Interviewer: The target is Stage V sporulation protein T from Bacillota.

Target sequence: MGIRKIFIGRINIRIESRYYMKTTGVVRRIDGLGRIVVPKEIRRTLRIRDGEPLEIFVDKDFIALKKYSPMTDFRTLAQILVDSVYDSISLNIFITDRDQCVAASNSIKKEYYNNPISSYLEKVLADRKKVSSPVKEVELSRNHTETISYTLNPIIVNGDVIGLVGLTSPTNITDSDEKIASFITEFLCKNIEE

Starting minibinder: DEERRKREEEQRKYAKEPHRLYLRMEKIPESDRKLKKVAIKVFRKLFREAVKAGNDGSGPAIEKLPDDELPAAAKEAVKELQ

Designer: All structures and outcomes here come from computed predictions, not measurements.

Interviewer: What does Val42Ile/Leu65Glu do to the starting binder?

Designer: Predicted affinity is about unchanged, so the starting design remains the parent, the best so far. In the binder's second helix, Ile42 meets target Leu81 and Ser84 as valine does, though the pose shifts. Loop position 65 makes no steady contact either way.

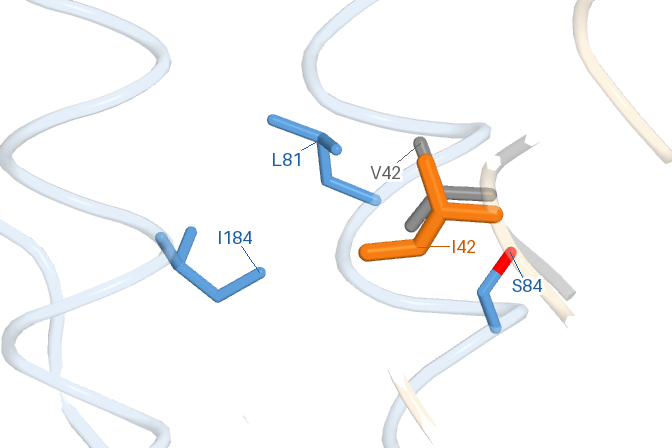
Val42Ile near target Leu81, Ser84 and Ile184, with the old side chain gray, the new one orange and target residues blue. Only one of the repeated predictions is pictured each time, with dashes for its possible hydrogen bonds; the discussion ignores those that don't recur across predictions.

Interviewer: And Ala15Val/Lys41Arg/Lys45Leu?

Designer: It is predicted to be harmless but no better, so the parent stays. The pose shifts, and binder positions 45 and 34 lose their salt bridges to target Asp87 and Asp177. Leu45 still touches target Ile80, and that nonpolar contact may compensate.

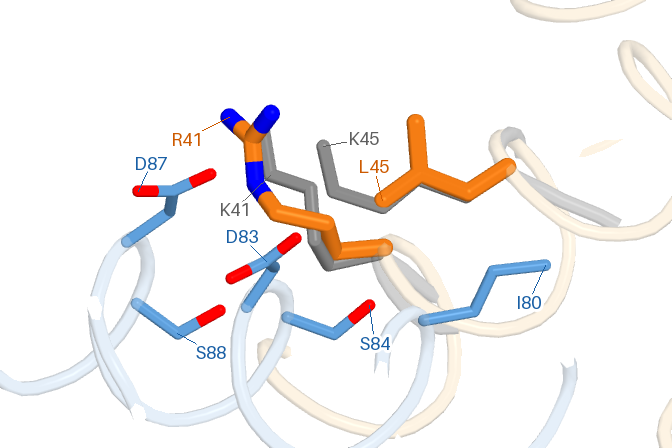
Lys45Leu and Lys41Arg near target Ile80, Ser84 and Asp87.

Interviewer: How does Glu17Arg/Leu35Ile fare?

Designer: Predicted affinity decreases, and both are dropped. Arg17 reaches target Leu77 and Ile35 adds target Lys179, but the pose shifts and binder Lys37 loses its hydrogen bond to the target's Ser88 backbone. That loss may help outweigh the gains.

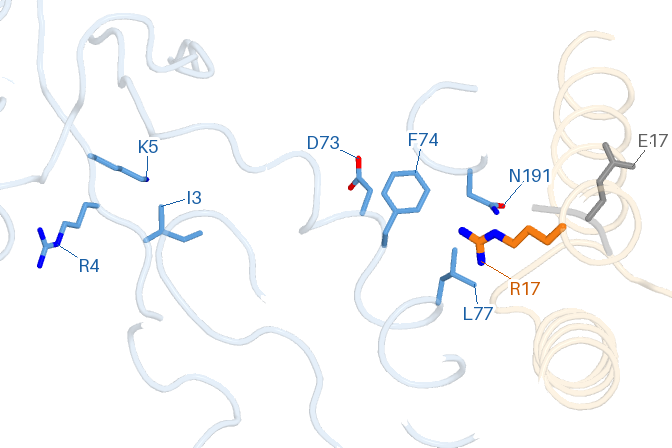
Glu17Arg near target Asp73, Phe74 and Leu77.

Interviewer: What about Val42Arg/Lys45Ala?

Designer: This design is predicted to bind far worse and is discarded. It cannot be placed reliably on the target. The parent's Val42 sits against target Leu81 and Ser84, where a long, charged arginine probably fits poorly, though removing Lys45 may contribute.

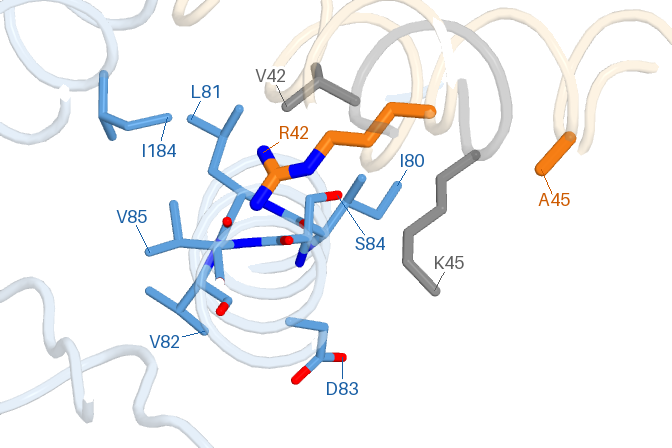
Val42Arg and Lys45Ala overlaid on the parent's pose, near target Ile80, Leu81 and Ser84.

Interviewer: And Glu8Gln/Ala50Leu?

Designer: The pair is predicted to be neutral and is not kept. Neither helical position contacts the target steadily, before or after.

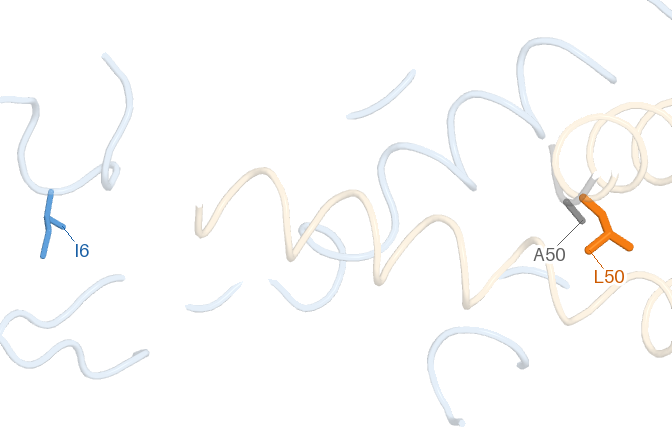
Ala50Leu with target Ile6.

Interviewer: What happens with Glu17Gln/Arg24Met/Lys41Glu?

Designer: Predicted affinity increases, making this the new parent. In the binder's first helix, Arg24 pairs with target Glu186 but lies near the like-charged Lys190. Met24 gives up the salt bridge, removes that repulsion and nestles against target Phe183, Glu186, Phe187 and Lys190. Gln17 gains target Leu77. These changes plausibly outweigh placing Glu41 near target Asp87, but no substitution can be credited alone.

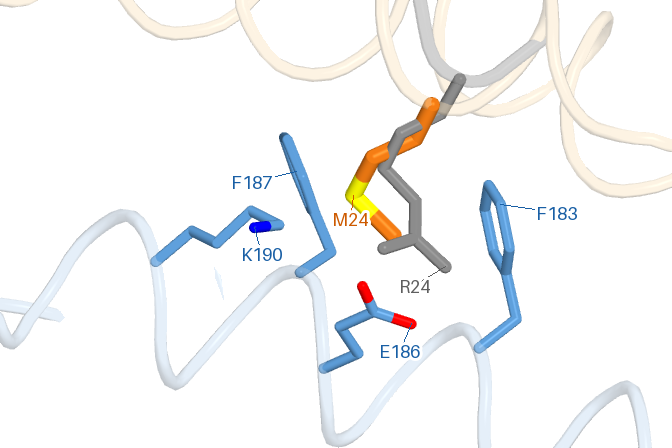
Arg24Met near target Phe183, Glu186, Phe187 and Lys190.

Interviewer: On that parent, what does Arg20Leu/Lys34Arg do?

Designer: It is expected to leave affinity much the same, so the parent stands. Leu20 loses arginine's hydrogen bond to target Asn191 and salt bridge to Glu194. Arg34 keeps the bridge to target Asp177 and adds Ser176 and Ile180, so the effects may cancel.

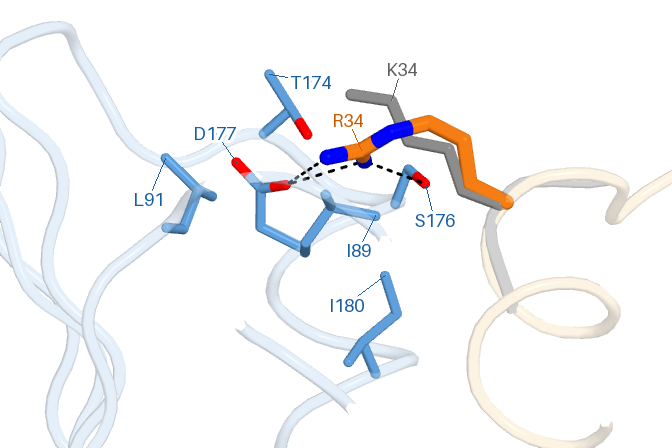
Lys34Arg near target Ser176, Asp177 and Ile180.

Interviewer: And Ile28Tyr/Leu35Asn/Glu49Ile?

Designer: It is expected to reduce affinity sharply and is rejected. Leu35 lies against target Ile180 and Phe183, whereas Asn35 retains only Ile180. A polar amide on this hydrophobic patch is the likeliest cause, since binder positions 28 and 49 keep their partners.

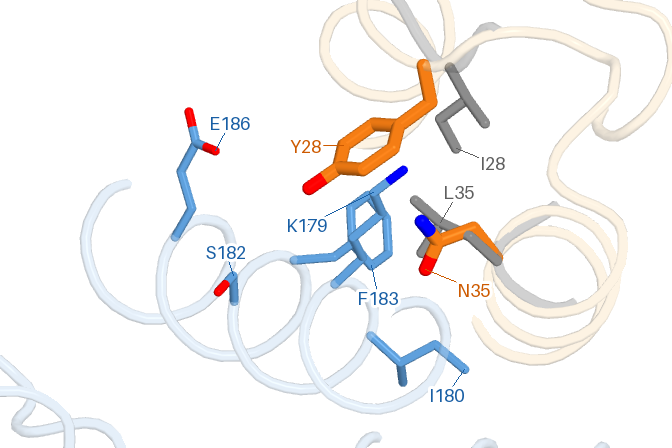
Leu35Asn and Ile28Tyr near target Ile180 and Phe183.

Interviewer: How about Ala15Met/Lys34Asp?

Designer: Predicted affinity holds about level, and the parent stays. Asp34 still touches target Ile89 but loses the salt bridge to Asp177, which seems dispensable here. Met15 makes no steady contact.

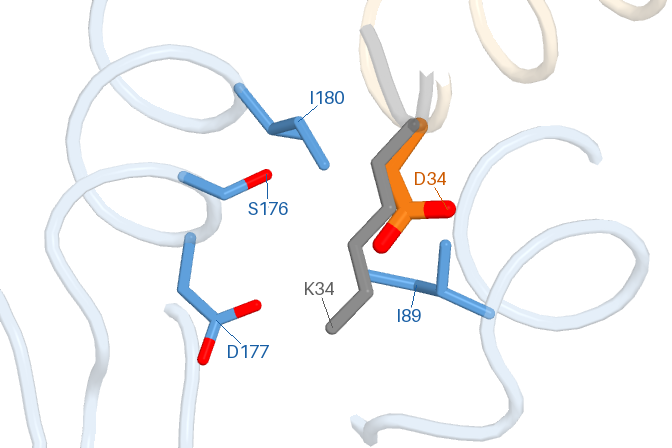
Lys34Asp near target Ile89 and Asp177.

Interviewer: What comes of Val42Ile/Asp56Ser?

Designer: It is predicted to bind better and becomes the parent. Ile42 keeps target Leu81 and Ser84, while binder Val38 gains target Ile89 and binder Glu41 gains target Ser88. Loop position 56 has no steady contact. Val42Ile brings no gain alongside Leu65Glu, so the benefit may depend on context or come from Asp56Ser.

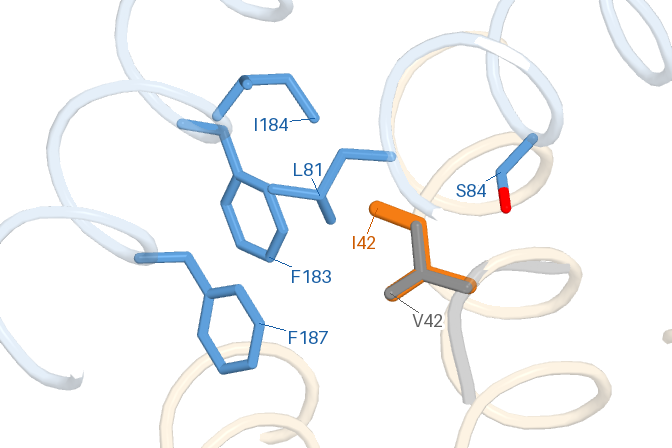
Val42Ile near target Leu81, Ser84 and Phe183.

Interviewer: And Lys34Arg/Val38Lys/Glu41Gln?

Designer: Predicted affinity decreases steeply, so none is kept. No dependable binding arrangement emerges. The parent's Val38 sits among target Val85, Ile89 and Ile180, and burying lysine's charge there is probably costly. Arg34, tolerated earlier, is a less likely cause.

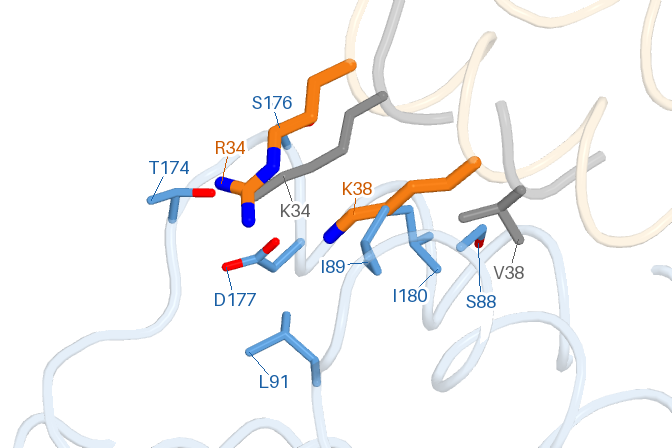
Val38Lys and Lys34Arg overlaid on the parent's pose, near target Ile89, Asp177 and Ile180.

Interviewer: What does Ile28Thr/Lys37Arg change?

Designer: It is predicted to be harmless, without displacing the parent. The smaller Thr28 only grazes target Phe183, which binder Ile42 now reaches. Arg37 preserves lysine's hydrogen bond to the target's Ser88 backbone, suggesting either basic residue serves.

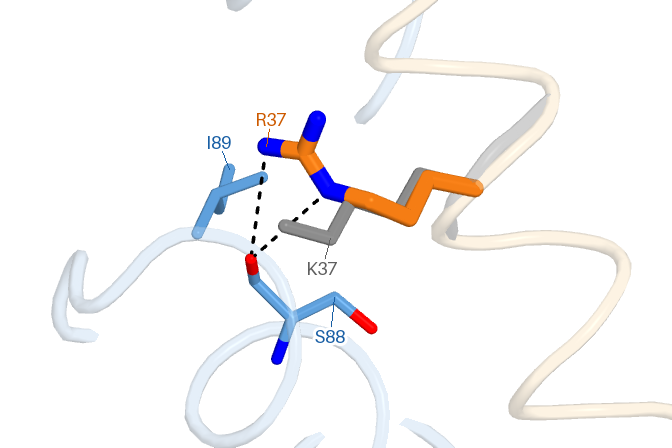
Lys37Arg near target Ser88 and Ile89.

Interviewer: And Ile28Glu/Asp32Asn/Lys34Thr?

Designer: This set is predicted to be harmful and is dropped. Asn32 and Thr34 lose the salt bridges to target Lys179 and Asp177, while Glu28 puts a charge against target Phe183. Any of these could contribute.

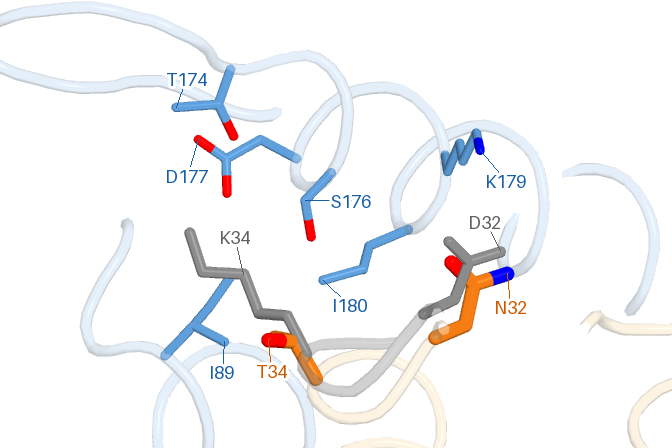
Lys34Thr and Asp32Asn near target Asp177 and Lys179.

Interviewer: How does Leu21Tyr/Glu49Phe do?

Designer: It is predicted to bind much worse, so the parent stays. Tyr21 still meets target Phe183 and Phe187, and Phe49 rests against target Thr76 and Ile80. Other contacts form, but binder Gln17 loses target Leu77 and binder Ala39 loses target Phe183. The bulky rings may disturb how the helices sit, though the contacts hardly explain so large a drop.

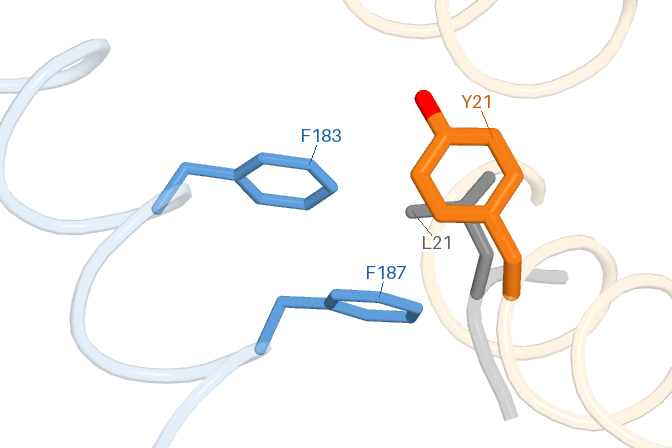
Leu21Tyr near target Phe183 and Phe187.

Interviewer: What about Asp32Glu/Leu46Met?

Designer: The pair is expected to reduce affinity and is set aside. Both keep their partners, with Glu32 adding a hydrogen bond to target Ser176 and Met46 reaching target Leu77. However, binder Lys34, Val38 and Glu41 lose target Ile180, Ile89 and Ser88, respectively. Perhaps the longer side chains nudge the second helix away.

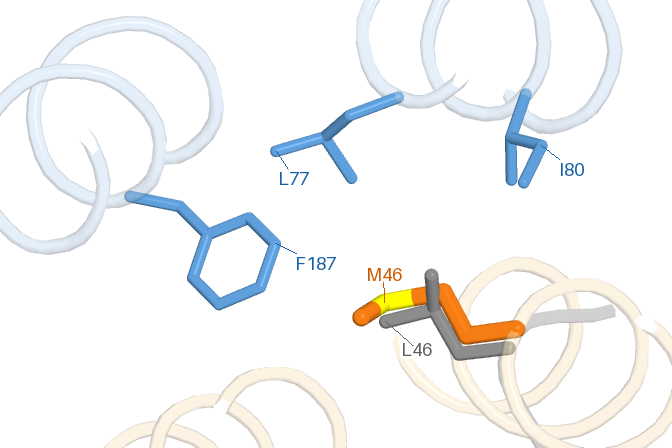
Leu46Met near target Leu77, Ile80 and Phe187.

Interviewer: And Glu49Gln/Leu65Met?

Designer: It is expected to enhance affinity, and both substitutions carry forward. Glu49 only brushes target Ile80, and neutral Gln49 lightly touches that residue and target Thr76. Position 65 still has no steady partner, so the contacts do not explain the gain.

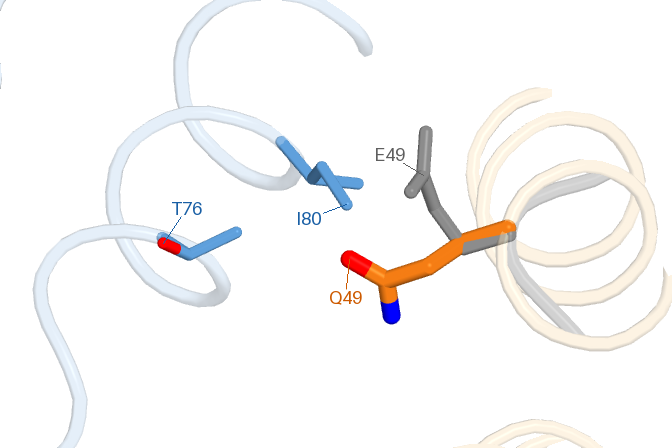
Glu49Gln near target Thr76 and Ile80.

Interviewer: What does Ser31Gly/Lys34Asp do?

Designer: Predicted affinity decreases, and the parent is retained. Asp34 touches target Ile89 but forfeits the salt bridge to Asp177, and binder Lys45 loses target Asp83 and Ser84. Because Lys34Asp is tolerated alongside Ala15Met, the difference may lie in the newer parent or in glycine loosening the binder's loop.

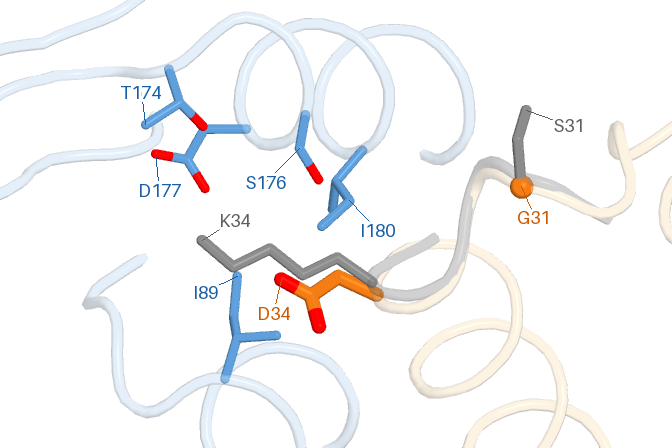
Lys34Asp and Ser31Gly with target Ile89, Ser176 and Asp177.

Interviewer: Which design is best overall?

Designer: The one carrying Glu17Gln/Arg24Met/Lys41Glu/Val42Ile/Glu49Gln/Asp56Ser/Leu65Met. It is predicted to bind far better than the start, with a confidently modelled interface.

Its sequence: DEERRKREEEQRKYAKQPHRLYLMMEKIPESDRKLKKVAIEIFRKLFRQAVKAGNSGSGPAIEKMPDDELPAAAKEAVKELQ

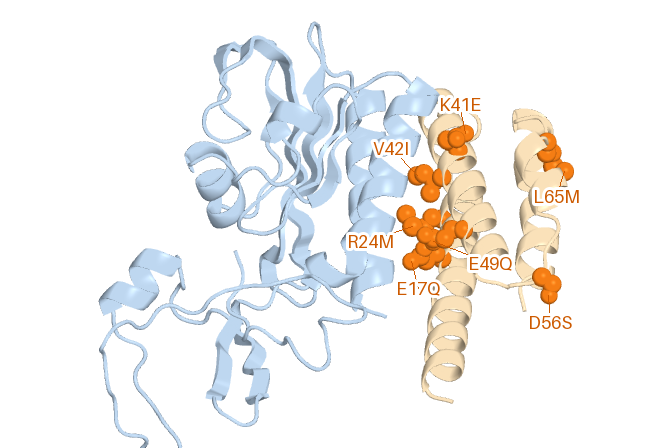
The final complex, with the target pale blue, the binder pale orange and side chains that differ from the start as orange spheres.

Interviewer: What does this target want from a binder?

Designer: The predictions favor a core of medium-sized, nonpolar side chains. Binder Leu21, Met24, Leu35 and Leu46 cover target Phe183 and Phe187 along with nearby Ile80 and Ile180. Binder Val38 fits among target Val85, Ile89 and Ile180, and binder Ile42 meets target Leu81.

Around that core, they favor keeping binder Asp32 opposite target Lys179, and lysine or arginine at binder position 37 for the target's Ser88 backbone. The salt bridges from binder positions 20, 34 and 45 appear more negotiable, as each can be lost in some design without a predicted cost.

Because the substitutions come in groups, these lessons are inferences. Still, the largest predicted losses argue against positive charge at binder positions 38 and 42, a polar residue at 35, and bulky aromatics at 21 and 49 together.